LptE is a lipoprotein that helps assemble lipopolysaccharide in the bacterial outer membrane. The target here was a betaproteobacterial LptE, and the binder was a 120-residue nanobody.

Target sequence: MRSLRLAAALALVSALAGCGFQLRGDAPMGIQSIHVSTVGASPVATEVRRRLAGGPTKLSPTLKDAEAHLRINAETPEKSILTLTGAGRVYEYQLRLRVDYQVADAAGKALVEPTQIELRRNLTYSETAPLAKEAEEAQLFTDMRQEAAAVILRRIAVAAGGGPTR

Starting nanobody: DVQLVESGGGLVQAGGSLRLSCAASGFTFDDFWMYWGRQAPGKGREWVSDINDDGSHSYYASSVKGRFTISRDNAKNTLYLQMNNLKPEDTALYYCVKIVDWGGGSEAVWGQGTQVTVSS

Predicted structure:
Amino acid sequence: MRSLRLAAALALVSALAGCGFQLRGDAPMGIQSIHVSTVGASPVATEVRRRLAGGPTKLSPTLKDAEAHLRINAETPEKSILTLTGAGRVYEYQLRLRVDYQVADAAGKALVEPTQIELRRNLTYSETAPLAKEAEEAQLFTDMRQEAAAVILRRIAVAAGGGPTR
Amino acid sequence: DVQLVESGGGLVQAGGSLRLSCAASGFTFDDFWMYWGRQAPGKGREWVSDINDDGSHSYYASSVKGRFTISRDNAKNTLYLQMNNLKPEDTALYYCVKIVDWGGGSEAVWGQGTQVTVSS
Repeated sequence: MRSLRLAAALALVSALAGCGFQLRGDAPMGIQSIHVSTVGASPVATEVRRRLAGGPTKLSPTLKDAEAHLRINAETPEKSILTLTGAGRVYEYQLRLRVDYQVADAAGKALVEPTQIELRRNLTYSETAPLAKEAEEAQLFTDMRQEAAAVILRRIAVAAGGGPTR
Repeated sequence: DVQLVESGGGLVQAGGSLRLSCAASGFTFDDFWMYWGRQAPGKGREWVSDINDDGSHSYYASSVKGRFTISRDNAKNTLYLQMNNLKPEDTALYYCVKIVDWGGGSEAVWGQGTQVTVSS
């Protein structure tokens, strides 16, 4: 009778210890692994991978072993004239970043249907400081790419039931 | 060696239909998602559609959804794109695409393409 109760207690403690380490996971997105692929060049994909490397969700090198598949179908930067001066010279440019992406689960079912993020920034033109404005433009695209990566990861977390990170 | 050979393109009037085929070899076809892309004159490459490894799920760009249907025959290592109600803006070189995954990124393998020309 005492040895049976002792054996049952040891089995219960062992089960609780094993389950505790695996059930909680440290992944804020509610998934343990993700495969990230692109059709063409995508600095947003690079930023997504960098953010995942700093967190608990593993980057899977293969689709087969991943709980989710993020695919960036296109990343399109654009610069267009927004306003002109009274003399007809460029006063402002609009910078746009469009990112087309989708997310599927391990069975290939959409967690996020194919969709587009569009981000915008304004850039005042300067004839007297063109190198400074080129650097400002590059920084604005970097900022938009970081924002796009954050939006994509938040969207995955919501779709997978992981909830927003605080 | 991975080979993707597209066929079935041609000249068609607006409202017409075409069926594209892509014969794949050099890899285990049913292990991969397959893709159709296109490139119109003077434009960059555009994603059109994809299909998962067993063909149970397919996805489309908004510009072709409801008009194009992707399918695959894993027994024949062949990818298909049925294009209905074609429009002049669908004029492009159409590519079968496979993505080769590696640890730091991915690289697309593109076929030579098949030309689709839609006249008004």

The site lay across the target's β-strands and adjoining loops. With each chain numbered sequentially, without an antibody scheme, target R71 met binder Y35 and D50, while the target loop from A107 to A110 met N52, H57 and Y59 of the binder's CDR2. CDR3 reached target H35, T38 and V39. All structures and binding effects described here were computed, and however plausible, none was measured.

## Step 1: D50L and I99R

The variant carrying D50L and I99R was predicted to bind far worse than the start, which remained the baseline, the best design so far. Binder D50 had formed a salt bridge with target R71, and I99 had rested against target V39. The variant had no reliable docked position. Removing a charge partner and placing arginine against a hydrophobic residue could each have contributed.

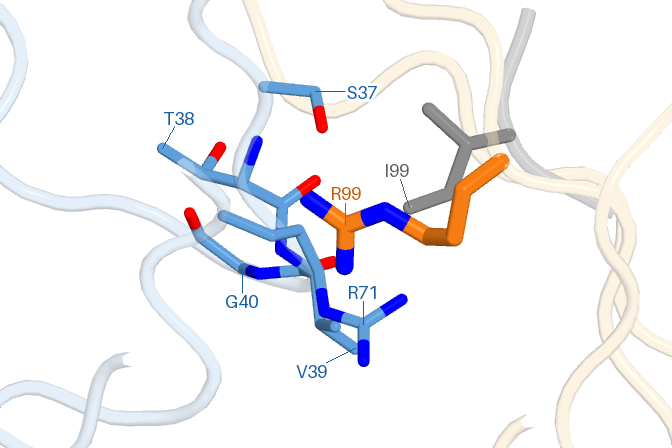
I99R overlaid on the earlier pose near target V39 and R71, with the old side chain gray, the new one orange and target residues blue. Throughout, dashed lines are the polar contacts of just the one model drawn; the discussion ignores those that don't recur across predictions.

## Step 2: G105Y

With G105Y in CDR3, the binder's predicted hold was essentially unchanged, and glycine was kept. It had grazed target R49, whereas tyrosine found no lasting partner. Neighboring G104 gained a backbone hydrogen bond to R49, with no evident net benefit.

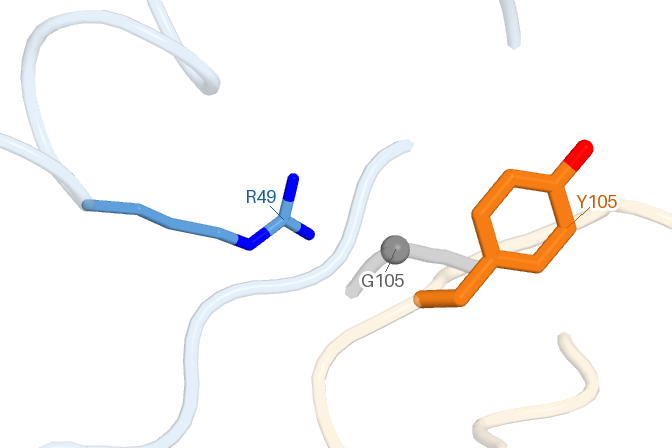
G105Y beside target R49.

## Step 3: Y35M

Y35M in CDR1 gave a far looser predicted complex than the baseline and was discarded. Tyrosine had both lain against target R71 and hydrogen-bonded to it, but with methionine the binder could not be placed with confidence. A flexible thioether probably could not replace the flat ring and its hydroxyl.

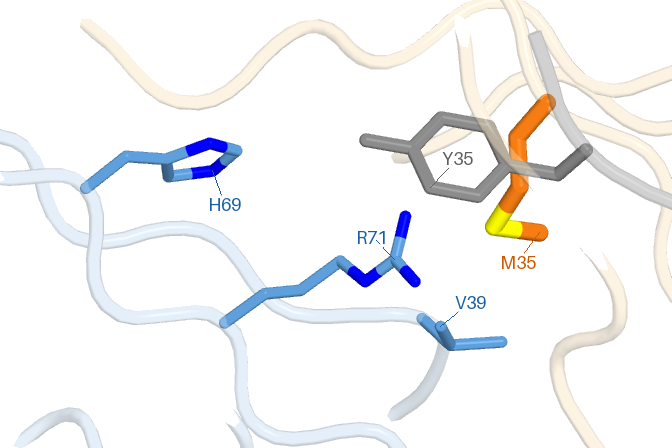
Y35M among target V39, H69 and R71.

## Step 4: D53P and W102G

The D53P and W102G variant was predicted to bind better and became the baseline. Position 53 in CDR2 had no consistent target contact before or after. In CDR3, W102 had also lacked one, while G102 brushed target P61, and binder D101 lost its contacts with target H35. These contacts did not explain the gain, and neither change could be credited alone.

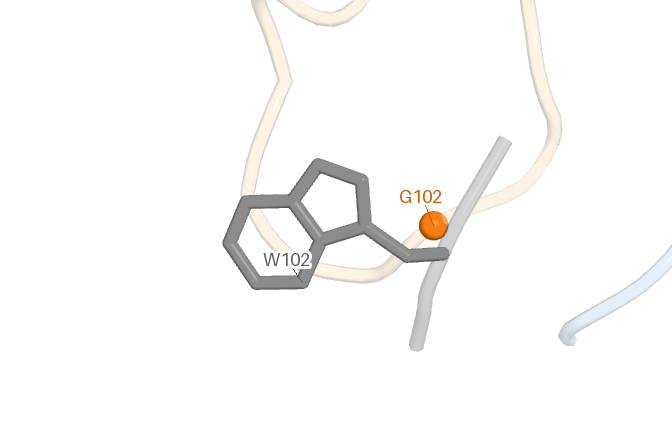
W102G, with no target residue near enough to be drawn.

## Step 5: S106L

In the S106L variant, the modelled hold was far weaker, so serine stayed. This CDR3 residue had only skimmed target T38 and G40, yet leucine left no dependable binding arrangement. The position may have had too little room for a branched, nonpolar side chain.

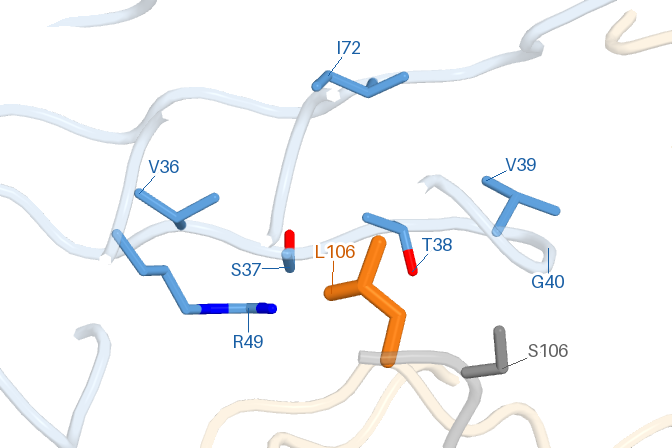
S106L overlaid on the earlier pose near target S37, T38, G40 and R49.

## Step 6: F32G

F32G in CDR1 was computed to bind more tightly than the baseline and was carried forward. Phenylalanine had made no stable contact, and glycine lightly touched target L63. Elsewhere, binder W33 gained a hydrogen bond to target H69, and D101 recovered its hydrogen bond and packing with target H35. Removing the ring may have let the neighboring residues settle against the strands.

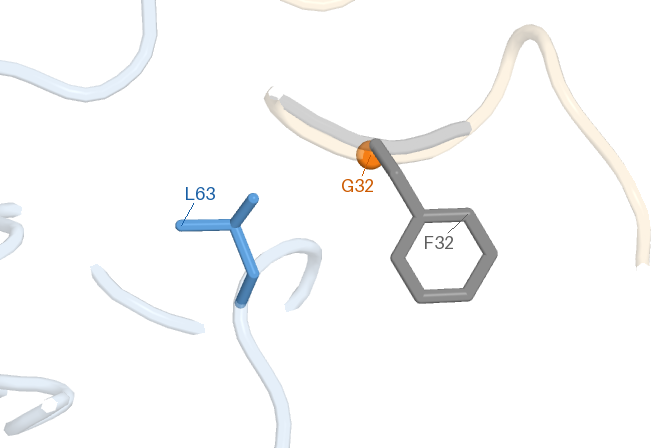
F32G beside target L63.

## Step 7: D31Y and G105L

The variant combining D31Y and G105L was expected to bind far worse and was set aside. In CDR1, D31 had grazed target L63, and tyrosine instead leaned on target K64. L105 lost glycine's slight contact with target R49. Hydrogen bonds from binder W33 to target H69 and from binder D101 to target S37 also disappeared, which plausibly outweighed the new packing. Either change could have been responsible.

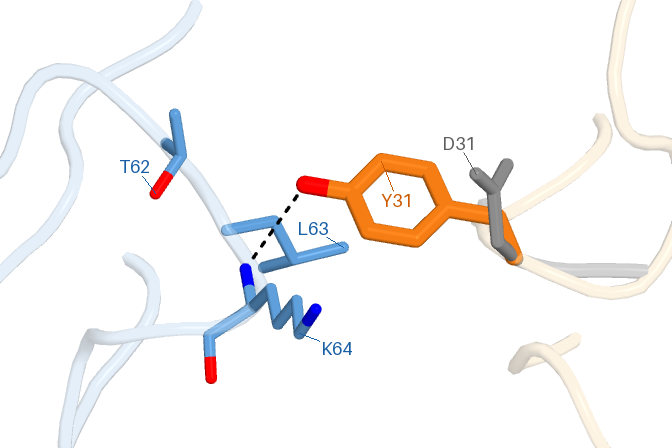
D31Y near target T62, L63 and K64.

## Step 8: D50T

With D50T, the predicted hold was far weaker, and aspartate was retained. It had paired with target R71 and hydrogen-bonded to target Q102, whereas the threonine variant yielded no trustworthy complex. Because threonine is polar but neutral, this single change suggested that the negative charge mattered.

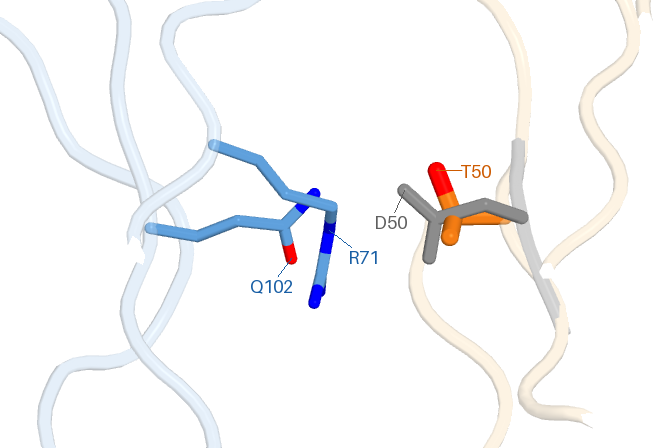
D50T overlaid on the earlier pose beside target R71 and Q102.

## Step 9: H57R

H57R came out far looser than the baseline in prediction and was dropped. Histidine had lain against target G108 and K109, and with arginine the binder's placement became uncertain. A long, positively charged side chain may have fitted poorly against this lysine-bearing loop.

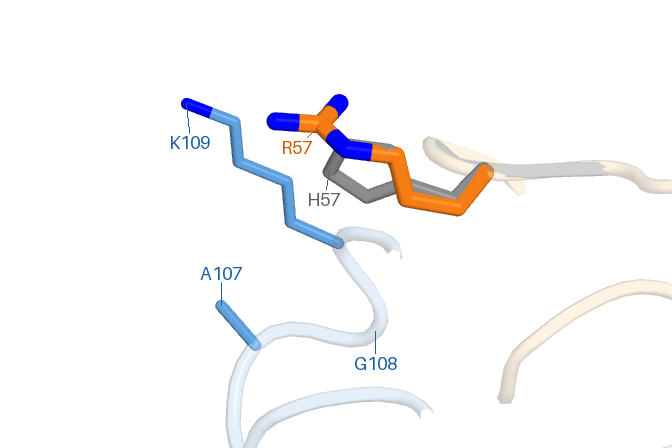
H57R overlaid on the earlier pose near target A107, G108 and K109.

## Step 10: N52D and G105S

The N52D and G105S variant was predicted to bind far worse, and neither change was kept. Binder N52 had hydrogen-bonded to the backbone of target A107 and rested on G108, while G105 had only brushed target R49. No convincing complex remained. Aspartate lacks asparagine's amide hydrogen-bond donor, a plausible cause, although the serine's effect was not separated.

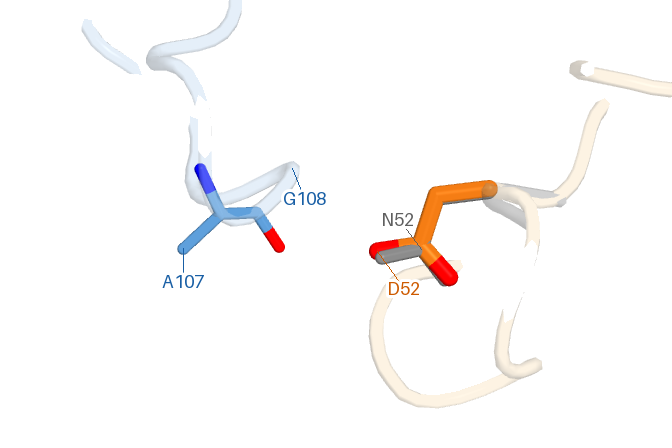
N52D overlaid on the earlier pose beside target A107 and G108.

## Step 11: H57R and S106L

With H57R and S106L together, the computed hold was far weaker, and the baseline stood. Binder H57 had covered target G108 and K109. S106 by now sat against target S37 and T38, hydrogen-bonding to the T38 backbone and to R49. The pair gave no reliable placement, just as each change had done alone.

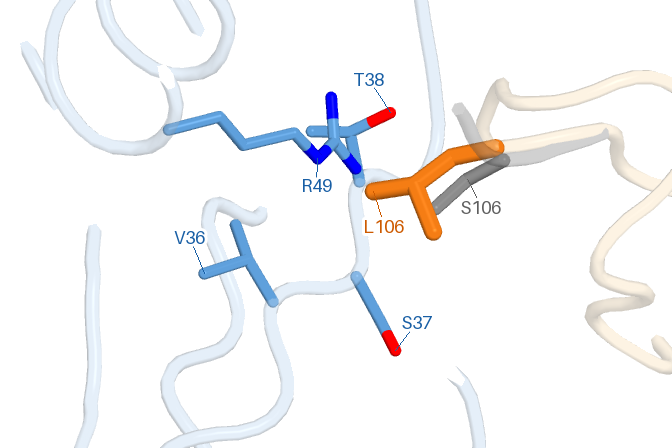
S106L overlaid on the earlier pose near target V36, S37, T38 and R49.

## Step 12: H57L

H57L was modelled as far looser than the baseline and was rejected. Histidine's packing against target G108 and K109 gave way to an uncertain arrangement. Since neutral leucine also fared badly, charge alone could not explain this position. The flat, polar ring probably suited the loop's surface.

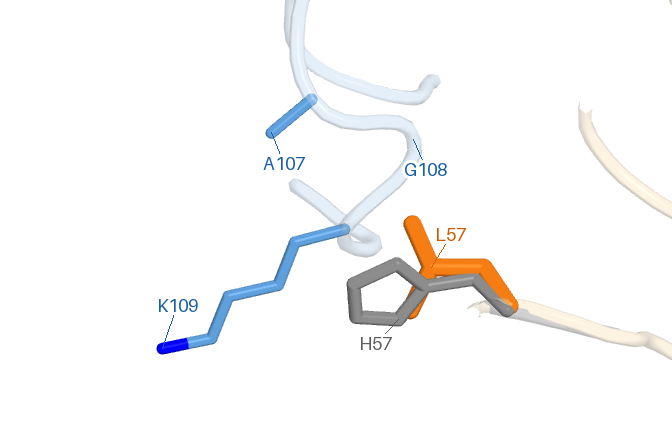
H57L overlaid on the earlier pose near target A107, G108 and K109.

## Step 13: Y35A and D101E

The variant with Y35A and D101E was expected to bind far worse and was not adopted. Binder Y35 had pressed against target R71, and D101 had packed and hydrogen-bonded with target H35 and S37. The variant had no well-defined docking. Alanine removed a ring that step 3 had suggested was important, so the cost of lengthening the acid remained unknown.

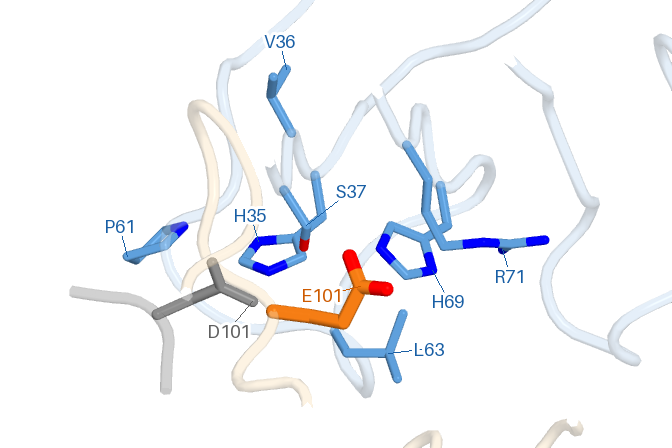
D101E overlaid on the earlier pose near target H35, S37, H69 and R71.

## Step 14: G105A

In the G105A variant, the predicted hold was stronger, and alanine entered the baseline. Both residues only grazed target R49, so the contacts offered no explanation. Alanine may have restrained the glycine-rich CDR3 while adding little bulk.

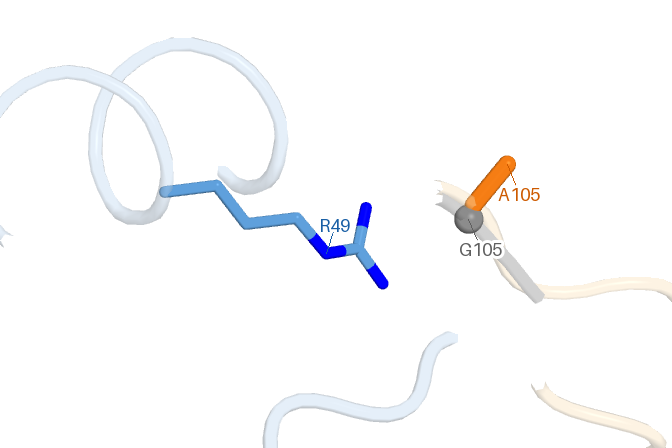
G105A beside target R49.

## Step 15: G103Y and G104W

G103Y with G104W was predicted to be tighter than the baseline, and both were kept. The glycines had made only glancing contact with target P61 and R49, respectively. Y103 now lay against target L59 and P61 and hydrogen-bonded through its backbone to R49, while W104 covered R49 and A53 on the target's helix. Binder D101 also gained packing against target S37. The broad rings probably buried surface that glycine could not reach, though their separate contributions were untested.

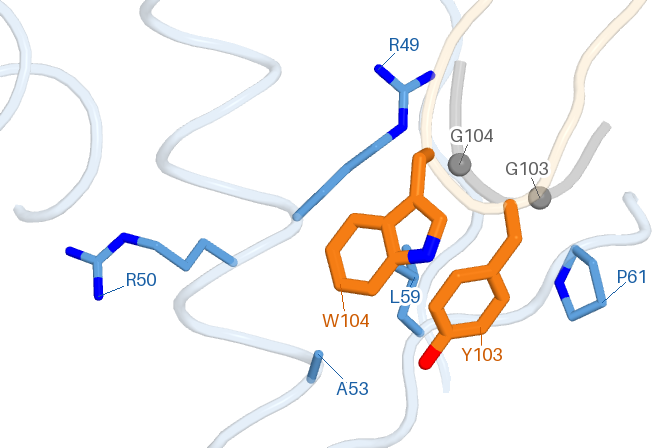
G103Y and G104W near target R49, A53, L59 and P61.

## Step 16: Y35P and S56F

The Y35P and S56F variant was computed to bind worse, leaving the baseline in place. Tyrosine had rested on target V39 and R71, but proline scarcely reached R71. In CDR2, F56 lost serine's faint contact with target A107. Binder W33 and W47 also lost packing against target R71 and Q102, respectively, and D101 lost its hydrogen bond to target S37. Losing the tyrosine may have unsettled the interface, although S56F could have contributed.

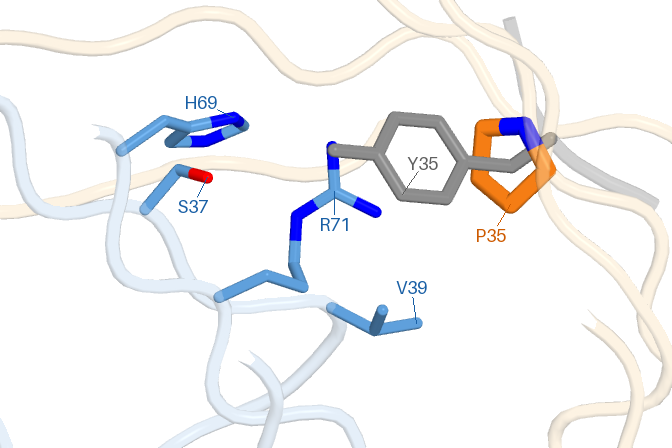
Y35P among target S37, V39, H69 and R71.

## The resulting design

The best design came from step 15 and was predicted to bind far better than the start. It carried F32G, D53P, W102G, G103Y, G104W and G105A, and its interface was modelled with confidence.

Final nanobody: DVQLVESGGGLVQAGGSLRLSCAASGFTFDDGWMYWGRQAPGKGREWVSDINPDGSHSYYASSVKGRFTISRDNAKNTLYLQMNNLKPEDTALYYCVKIVDGYWASEAVWGQGTQVTVSS

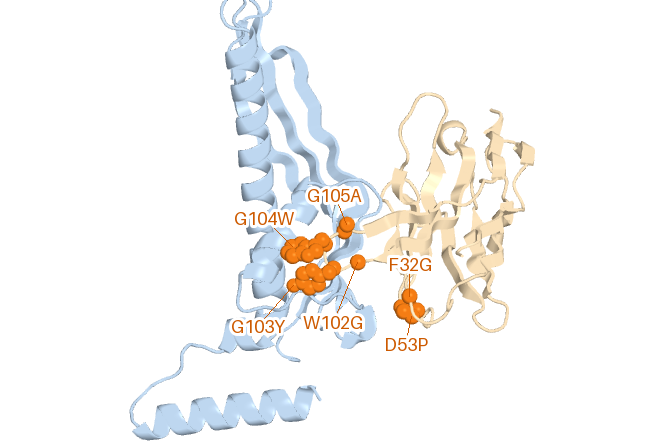
The final complex, with the target pale blue, the binder pale orange and side chains that differ from the start shown as orange spheres.

The predictions favored a binder that surrounded target R71 with an aspartate at position 50 and aromatic residues at 33 and 35. Along the target loop from A107 to A110, they favored the ring of binder H57 and hydrogen bonds from N52 and Y59 to the target backbone. Short polar residues, D101 and S106, suited target H35, S37 and T38, while binder W47, I99 and W110 supplied further packing. Of these positions, 33, 47, 59 and 110 were never varied, and 52, 99 and 101 changed only alongside others.

Added bulk was favored where it found a surface, as the aromatic pair at binder positions 103 and 104 did on the target's helix and nearby loop. Small residues did best at 32 and 105. The clearest changes to avoid were removing the charge at 50, replacing the rings at 35 or 57, and putting a bulky hydrophobic residue at 106.